# An antibody Fv against a WYL domain-containing protein

The target was a WYL domain-containing protein from Oscillospiraceae, or possibly one domain of it. The site combined a helical face, neighbouring strands and adjoining loops, and the binder was an antibody Fv.

Target sequence: MKKYLLKVRYALSGLRVYEVETDNIYRIIGKIICTSMEHIVRIDFSQFTLERLQYWIDEGFKINKYKEPVLSEDESEDVE

Starting design: VH: QVQLVQSGAEVKKPGSSVKVSCKASGGSLSDYYVSWVRQAPGQGLEWMGGIMSEYGVTNYAQKFQGRVTITADESSAYMELSSLRSEDTAVYYCATVELDDDSSAFRYWGQGTLVTVSS VL: DIQMTQSPSTLSASVGDRVTITCRASQNVKDYFAWYQQKPGKAPNLLIYKASTLQTGVPSRFSGSGSGTEFTLTISSLQPDDLATYYCQQQNKYATFGQGTKVEVK

Co-folded model of the target and the binder:
Amino acid sequence: MKKYLLKVRYALSGLRVYEVETDNIYRIIGKIICTSMEHIVRIDFSQFTLERLQYWIDEGFKINKYKEPVLSEDESEDVE
Amino acid sequence: QVQLVQSGAEVKKPGSSVKVSCKASGGSLSDYYVSWVRQAPGQGLEWMGGIMSEYGVTNYAQKFQGRVTITADESSAYMELSSLRSEDTAVYYCATVELDDDSSAFRYWGQGTLVTVSS
Amino acid sequence: DIQMTQSPSTLSASVGDRVTITCRASQNVKDYFAWYQQKPGKAPNLLIYKASTLQTGVPSRFSGSGSGTEFTLTISSLQPDDLATYYCQQQNKYATFGQGTKVEVK
């Protein structure tokens, strides 16, 4: 498991920054693309460091920990 | 679920500093972005800044940059405001945001701390 | 800075009335939007997050709608306990609150 800072630029909503811990960042990127209701212009990632985290916090972004969505027909919370 | 308990009311002179504490009970602050929000008498809510407690990484509203310092340890967050003026008289709240990707709101609030700045 | 503008500033309504409060963001805030209730002498309470999701324990007469730049809080049947000031808030970039709407119950 490695930590990343993941930047997602949405066409209308603009830039969002996530903290992601994963053994496969490309799987997470693929999931974000496939599940987004809004067109994504660009995705970038970098290795997590406190210096990089501080940079985005100083720019005013809220940094969310990425939570993988649970996909079900009725939005069941228990299906993984 | 975290319960936030703040330090008691303070009366301060202009030009001095105040440090307000916010203690978590029933949990740790490491899973939260802890913010400070103030409310002057009869006025609305004003965000001052916050800290990602796990990492000690802070940001501040431009209005308060240079006068506010926010710190945290495992169970508590602190806000220090320097060079106090009478317009800094307000109730100061700590509030938490969960760090998951569907959190966009201050879910848990402290009870508030009245800071009065008068000569 | 993203400005949040609420209307009206004050409203007065009778028990049972449907009440609507609106909030406009100066920029698109997606669904990083919440509503709070504040009773006199108390800290704010979260009512609604992600624009339309009701916080646990909040009565079902409260609802939220909207996305992007326009948001609405609705109280379907006003109760005496709803005497409070209501604030909207965005957290897409920094955090910004609306100026508040004071609701008075006749």

All structures were computed, and every statement about binding rests on a prediction rather than a measurement. Numbering runs sequentially along each chain, not by an antibody convention. Binder residues are marked heavy-chain or light-chain, and unmarked residues belong to the target.

At the start, CDR-H2 lay against the helical face around Leu53 and Ile57, CDR-H3 ran along Lys62 and Lys65, and the light chain met Ser13, Arg16 and Gly60. Each trial was compared with the reference, meaning the best design up to that point.

## The Arg16 strand and the helical face

In trial 1, adding heavy-chain D101Y and light-chain K30H was predicted to tighten binding. Heavy-chain Asp101 in CDR-H3 had packed on Tyr18, whereas the tyrosine hydrogen-bonded to Lys62 through its backbone. Light-chain Lys30 in CDR-L1 had sat close to the like charge of Arg16. The histidine packed on Ser13 and Gly14, and light-chain Asp31 gained a salt bridge to Arg16. Relief of repulsion may have helped, though neither change was isolated. Both were carried forward.

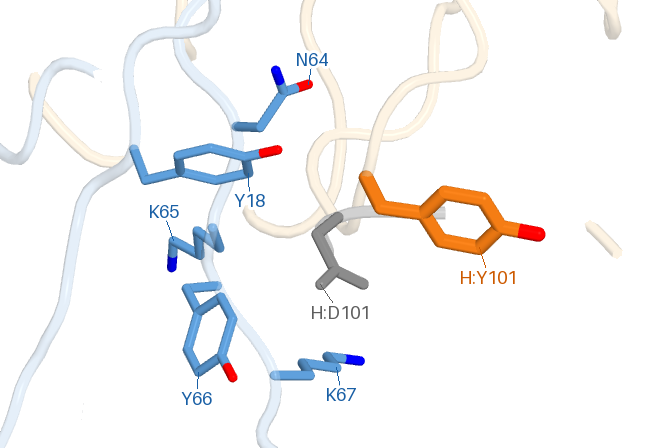
Heavy-chain D101Y near Tyr18, Asn64 and Lys65, with the old side chain gray, the new one orange and target residues blue. These views use one predicted model apiece and draw its polar contacts as dashes; only those that persist from model to model count as bonds in the text.

In trial 2, introducing heavy-chain Y55K and T58N sharply lowered the predicted affinity. In CDR-H2, heavy-chain Tyr55 had hydrogen-bonded to Lys3 and Glu19 while packing on Glu19, Phe48, Leu50 and Leu53, and heavy-chain Thr58 had made a backbone hydrogen bond to Gln54. The variant could not be placed reliably. I suspected the lost tyrosine, whose ring and hydroxyl suited a hydrophobic patch with a polar rim.

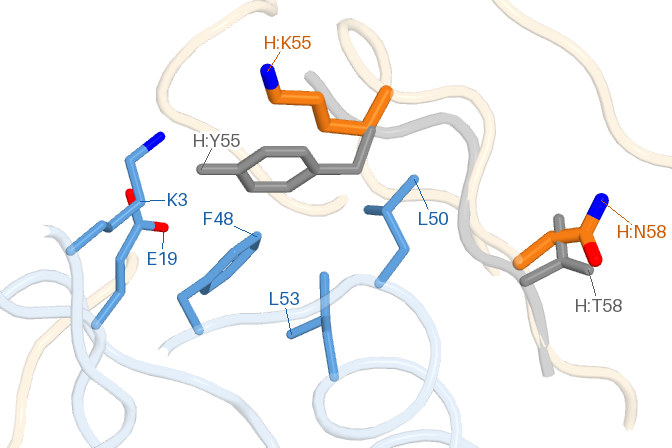
Heavy-chain Y55K and T58N laid onto the earlier pose, with Lys3, Glu19, Phe48, Leu50 and Leu53.

Trial 3 tested heavy-chain M52V alone, and this variant was expected to bind more tightly than the reference. The CDR-H2 methionine had packed on Leu53 and Ile63. Valine packed on Ile57 instead, and heavy-chain Asp31 in CDR-H1 gained a salt bridge to Lys65. A compact, less flexible hydrophobic side chain may have let the loops settle better. The valine was kept.

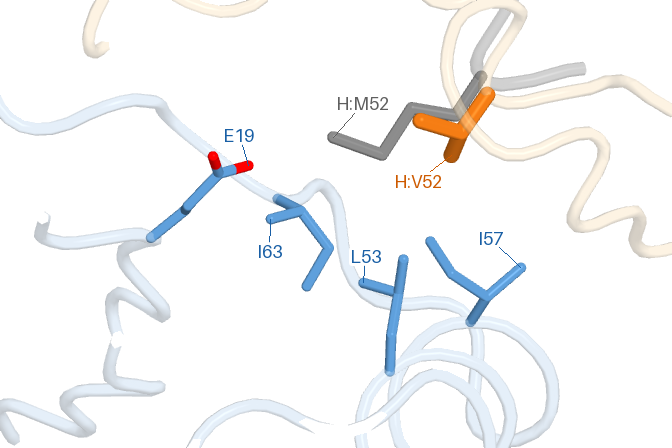
Heavy-chain M52V beside Leu53, Ile57 and Ile63.

## The Gly60 to Lys65 loop and the Ser13 turn

In trial 4, the predicted affinity with heavy-chain S104D and light-chain Y94T came out ahead. Heavy-chain Ser104 in CDR-H3 had only grazed Lys62, but aspartate formed salt bridges to both Arg16 and Lys62. In CDR-L3, threonine gave up the tyrosine's packing on Glu59 and Gly60 and its hydrogen bond to the Asp58 backbone, retaining the main-chain bond with Gly60. The new charge pairing seemed the likelier benefit, and both changes entered the reference.

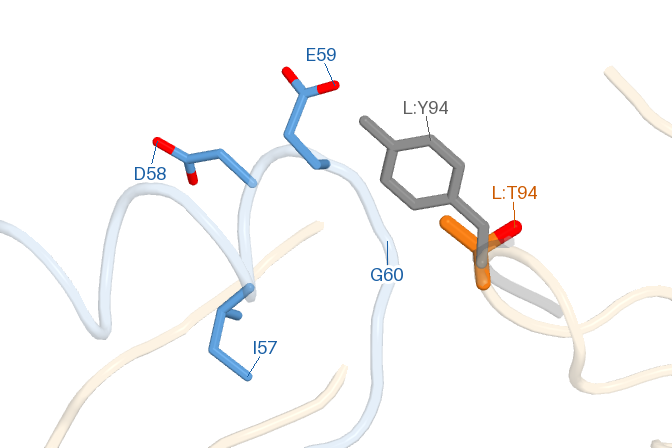
Light-chain Y94T beside Asp58, Glu59 and Gly60.

For trial 5, heavy-chain E98D with light-chain T94G, the predicted outcome was a loss of affinity. Heavy-chain Glu98 in CDR-H3 had made a backbone hydrogen bond to Lys62, while the aspartate merely brushed Asn64. The glycine traded the Gly60 bond for one to Lys62. Although the heavy chain picked up contacts with Lys62 and Tyr18, CDR-L1 lost hydrogen bonds to Leu12 and Ser13, suggesting an unhelpful shift across the interface.

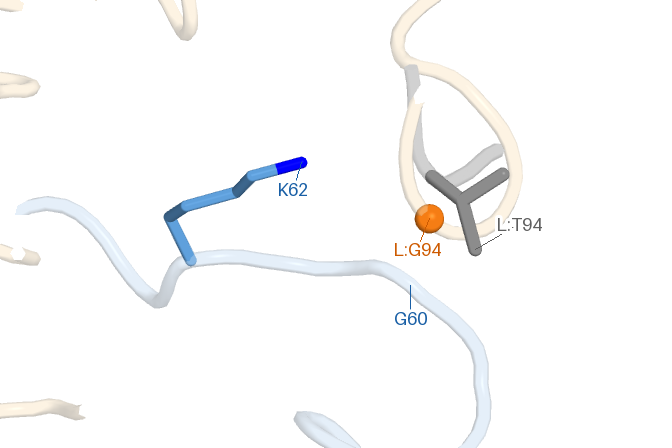
Light-chain T94G with Gly60 and Lys62.

In trial 6, grafting heavy-chain E54K and light-chain H30F onto the reference loosened its modelled grip. Heavy-chain Glu54 in CDR-H2 had formed a salt bridge to Lys65, despite lying near Glu19. Lysine lost that bridge and met a like charge in Lys3. Phenylalanine packed on Leu12, Ser13 and Gly14 but lacked the histidine's hydrogen bond to the Leu12 backbone. Either polar loss could have mattered.

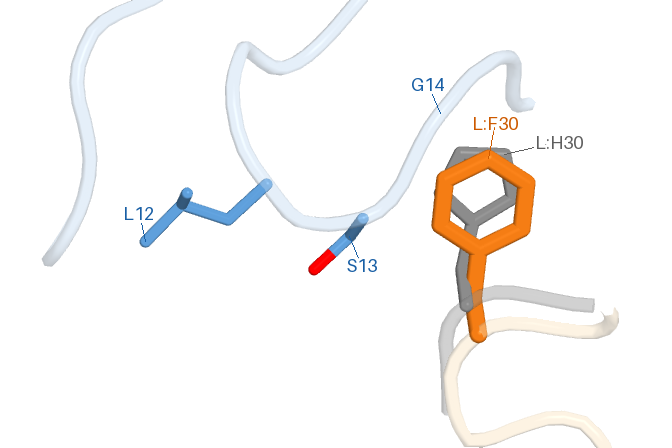
Light-chain H30F against Leu12, Ser13 and Gly14.

In trial 7, adding heavy-chain L99Y and light-chain Y32W was predicted to weaken binding. Heavy-chain Leu99 in CDR-H3 had packed on Ile63 and Lys65 and paired its backbone with that of Lys65. Tyrosine extended the packing to Asn64 but lost the pairing. In CDR-L1, tryptophan preserved the contacts of light-chain Tyr32 with Ser13 and Arg16. The missing main-chain bond offered the clearest, though unproven, explanation.

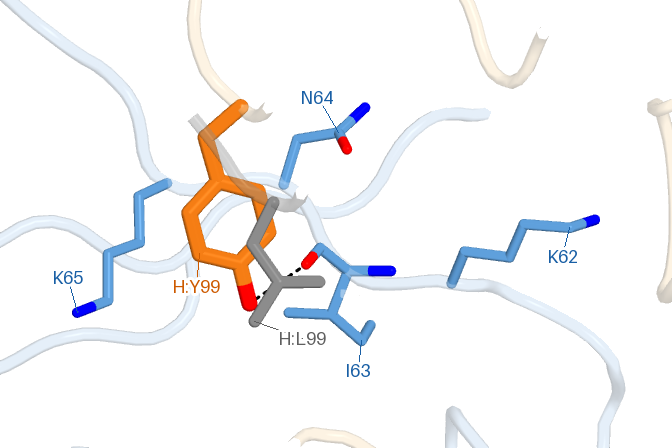
Heavy-chain L99Y along Lys62, Ile63, Asn64 and Lys65.

In trial 8, introducing heavy-chain D100S and D104E lowered the computed affinity. Heavy-chain position 100 in CDR-H3 made only glancing contact with either side chain. At heavy-chain position 104, glutamate kept the salt bridge to Arg16 but lost the one to Lys62. The charge there was unchanged, so the extra methylene may have misplaced the carboxylate.

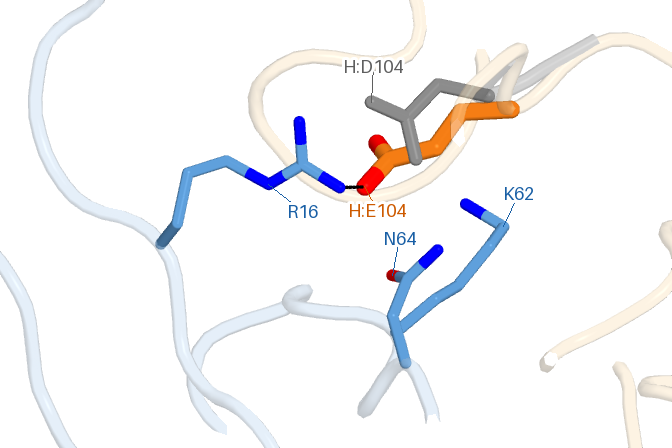
Heavy-chain D104E with Arg16, Lys62 and Asn64.

Trial 9 took light-chain Y32L alone, and the variant was expected to bind far less tightly. The tyrosine had hydrogen-bonded to the Ser13 backbone and packed on Ser13 and Arg16, whereas leucine scarcely reached either. A new salt bridge from light-chain Asp31 to Arg16 did not compensate. Aromatic rings pack well against arginine, and this position appeared to need the ring's reach, its hydroxyl, or both.

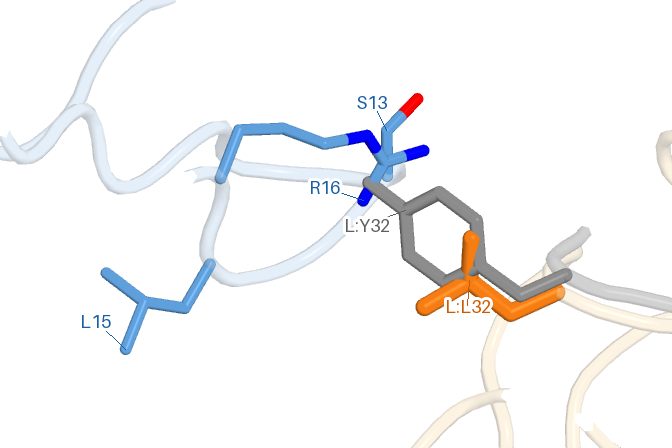
Light-chain Y32L near Ser13, Leu15 and Arg16.

## CDR-H2 and CDR-H3 against the helix and basic residues

In trial 10, the predicted affinity with heavy-chain Y55K and D104Y came out far behind, and no dependable pose emerged. The changes removed the ring that had lain on Phe48, Leu50 and Leu53, along with the carboxylate that had linked Arg16 and Lys62. Either could have accounted for the loss.

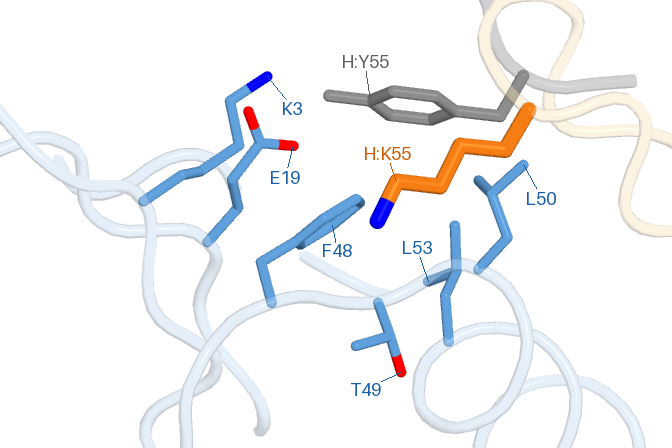
Heavy-chain Y55K laid onto the earlier pose, with Lys3, Glu19, Phe48, Leu50 and Leu53.

For trial 11, heavy-chain Y55Q with L99E, the prediction was a large loss of affinity. The binder's placement was again uncertain. Glutamine can hydrogen-bond but offers little of tyrosine's flat hydrophobic surface, and glutamate put a charge where leucine had packed on Ile63 and Lys65. Both plausibly cost nonpolar contact.

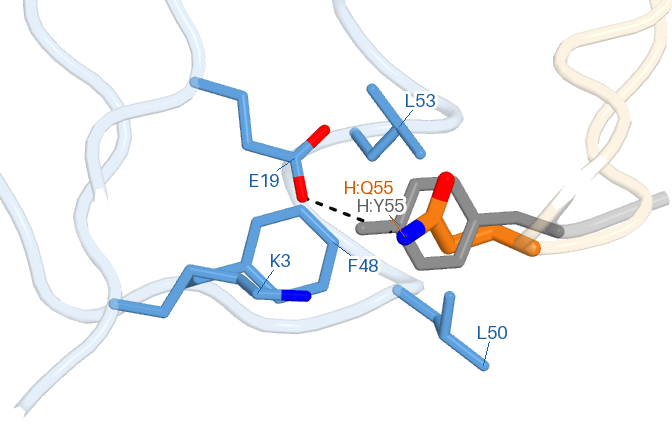
Heavy-chain Y55Q with Lys3, Glu19, Phe48, Leu50 and Leu53.

In trial 12, grafting on heavy-chain D104E and light-chain D31T loosened the predicted grip. Light-chain Asp31 in CDR-L1 had only skimmed Ser13, and threonine made no lasting contact. As in trial 8, the glutamate paired with Arg16 but not Lys62. Seeing this with a different accompanying change strengthened the case for the shorter aspartate.

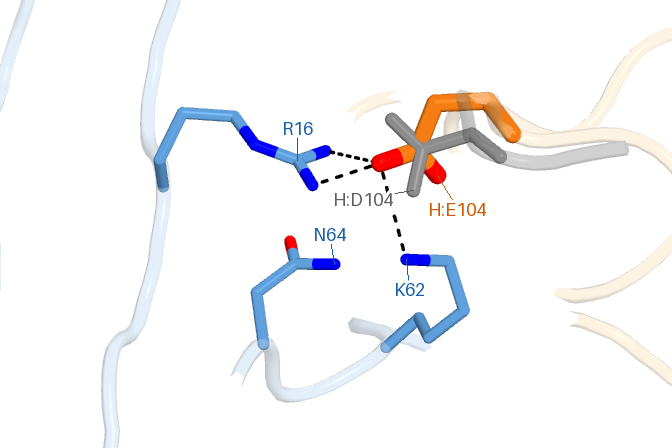
Heavy-chain D104E beside Arg16, Lys62 and Asn64.

In trial 13, adding heavy-chain E54Y was predicted to weaken binding. The salt bridge to Lys65 disappeared, and tyrosine found no consistent partner. This single change suggested that the glutamate's pairing with Lys65 outweighed any repulsion from Glu19, in keeping with trial 6.

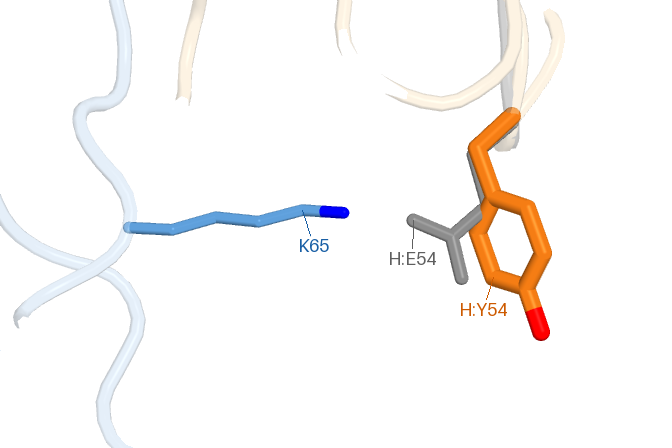
Heavy-chain E54Y near Lys65.

In trial 14, introducing heavy-chain V57I and light-chain N92G greatly lowered the modelled affinity. Heavy-chain Val57 in CDR-H2 had packed on Leu53, Gln54 and Ile57, while light-chain Asn92 in CDR-L3 had lightly touched Gly60 and Phe61. Without a trustworthy pose, contacts could not explain the loss. Crowding at the helix and a more flexible CDR-L3 were both possible.

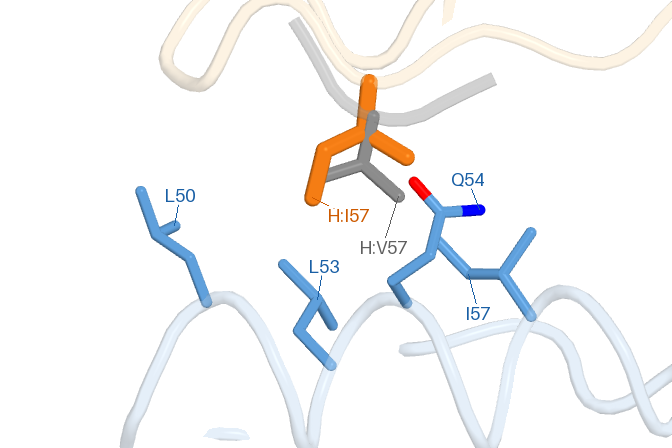
Heavy-chain V57I with the target's Leu50, Leu53, Gln54 and Ile57.

Trial 15 combined heavy-chain V97F and D104S, and the variant was expected to bind far less tightly. In CDR-H3, phenylalanine packed on Lys62 as valine had. Serine also packed there but could not replace the salt bridges to Arg16 and Lys62, and light-chain Asp31 paired with Arg16 instead. Since the reference before trial 4 had also carried this serine, the bulky phenylalanine may have added to the damage.

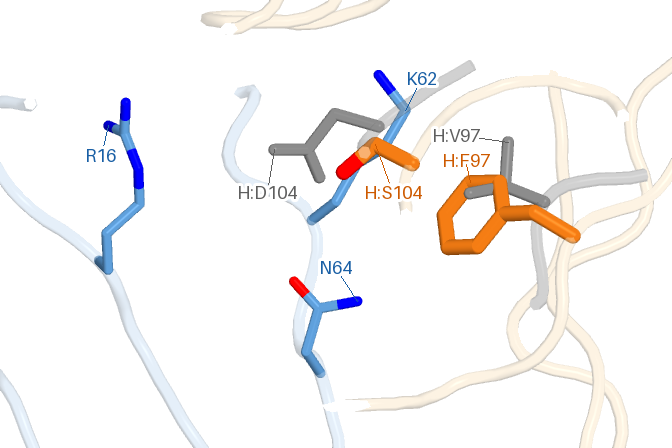
Heavy-chain D104S and V97F with Arg16, Lys62 and Asn64.

In trial 16, the computed affinity with heavy-chain Y55H and V57K came out far behind. No convincing arrangement of the complex was found. Histidine is smaller and more polar than the tyrosine that had spanned the patch from Glu19 to Leu53, and lysine brought charge to where valine had met Leu53 and Ile57. Both probably suited this largely nonpolar face poorly.

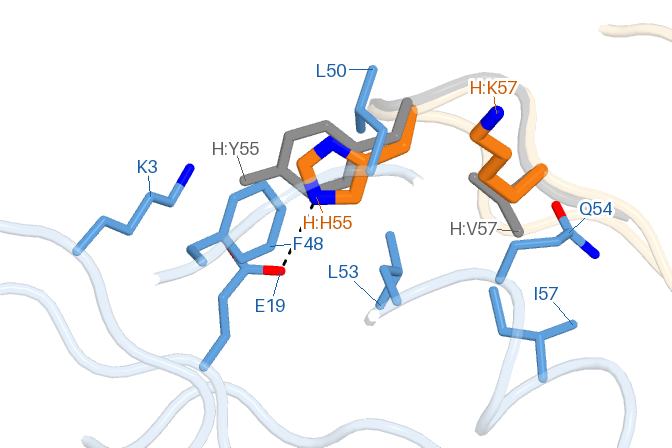
Heavy-chain Y55H and V57K with Lys3, Glu19, Phe48, Leu53 and Ile57.

## CDR-H3 and CDR-L1 around Arg16

For trial 17, heavy-chain L99Q with light-chain Y32M, the predicted outcome was a loss of affinity. Glutamine kept the main-chain bond with Lys65 and hydrogen-bonded to the Ile63 backbone, but lost leucine's packing. Methionine still packed on Arg16 but gave up the tyrosine's contacts with Ser13. Light-chain Asp31 engaged Ser13 instead, while approaching the like charge of Glu38. The new polar contacts apparently did not repay these losses.

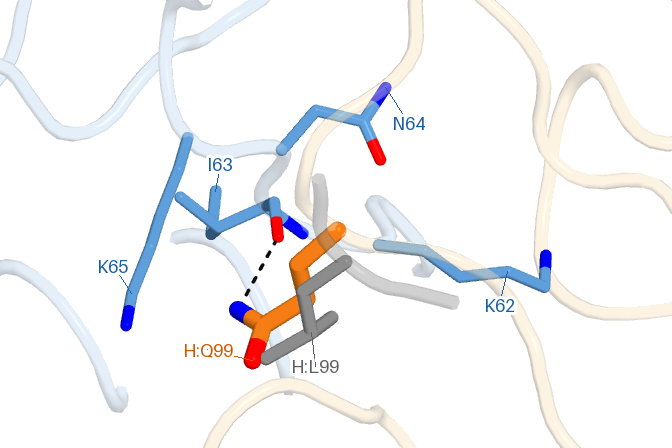
Heavy-chain L99Q along Lys62, Ile63, Asn64 and Lys65.

In trial 18, grafting on heavy-chain Y101D and light-chain D31Q greatly improved the predicted grip. Heavy-chain Tyr101 had by then only brushed Asn64. The restored aspartate made a salt bridge and a backbone hydrogen bond to Arg16, and both hydrogen-bonded to and packed on Tyr18. The glutamine turned a marginal contact with Ser13 into a hydrogen bond.

In the starting design, the same heavy-chain aspartate had only packed on Tyr18, so its role seemed to depend on its surroundings. Removing the light-chain carboxylate may have left Arg16 freer to pair with CDR-H3, though the changes were not separated. Both were kept.

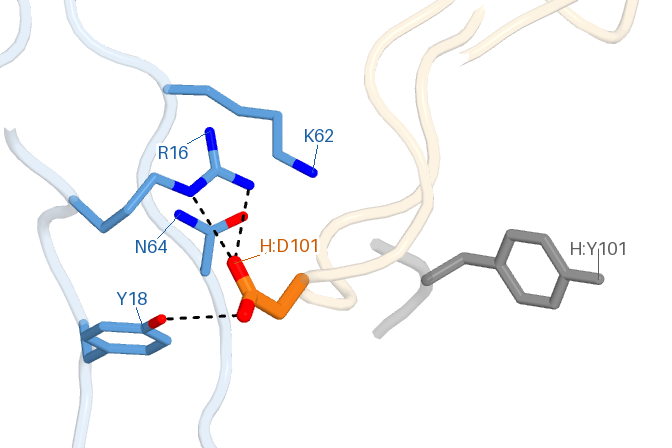
Heavy-chain Y101D with Arg16, Tyr18, Lys62 and Asn64, the old binder laid onto the new pose.

## The complex as a whole

Trial 18 gave the best design overall, with a confidently modelled interface and predicted binding far stronger than at the start. It carried heavy-chain M52V and S104D and light-chain K30H, D31Q and Y94T.

Final design: VH: QVQLVQSGAEVKKPGSSVKVSCKASGGSLSDYYVSWVRQAPGQGLEWMGGIVSEYGVTNYAQKFQGRVTITADESSAYMELSSLRSEDTAVYYCATVELDDDSDAFRYWGQGTLVTVSS VL: DIQMTQSPSTLSASVGDRVTITCRASQNVHQYFAWYQQKPGKAPNLLIYKASTLQTGVPSRFSGSGSGTEFTLTISSLQPDDLATYYCQQQNKTATFGQGTKVEVK

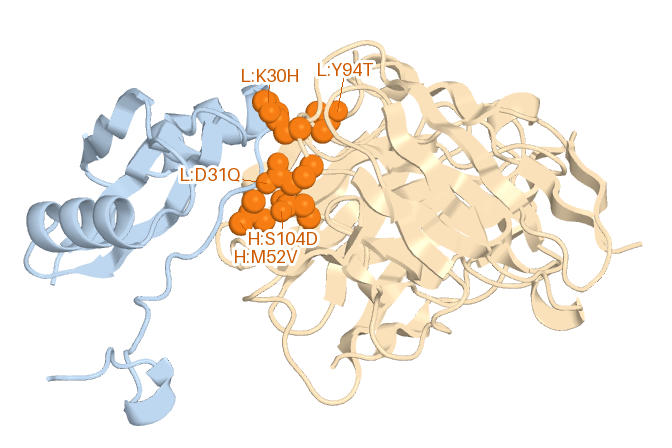
The final complex, with the target pale blue, the binder pale orange and side chains that differ from the start as orange spheres.

On the helical face, the predictions favored heavy-chain Tyr55, with its ring on Phe48, Leu50 and Leu53 and hydrogen bonds to Lys3 and Glu19, flanked by compact valines at heavy-chain positions 52 and 57. Every variant lacking that tyrosine fared far worse, although each carried another change.

The basic residues were best met by well-placed acids: heavy-chain Asp104 for Arg16 and Lys62, heavy-chain Asp101 for Arg16 and Tyr18, and heavy-chain Glu54 for Lys65. Heavy-chain Leu99 supplied nonpolar packing and backbone pairing along the Lys65 loop. Around Ser13, the models preferred light-chain Tyr32, supported by the hydrogen-bonding light-chain His30 and Gln31.

The predictions argued against an aliphatic replacement for light-chain Tyr32 and against removing the acid at heavy-chain position 54. Less directly, they disfavored lengthening or neutralizing heavy-chain Asp104, adding bulk at heavy-chain positions 97 and 99, and placing positive charge near Arg16 or on the hydrophobic face of the helix.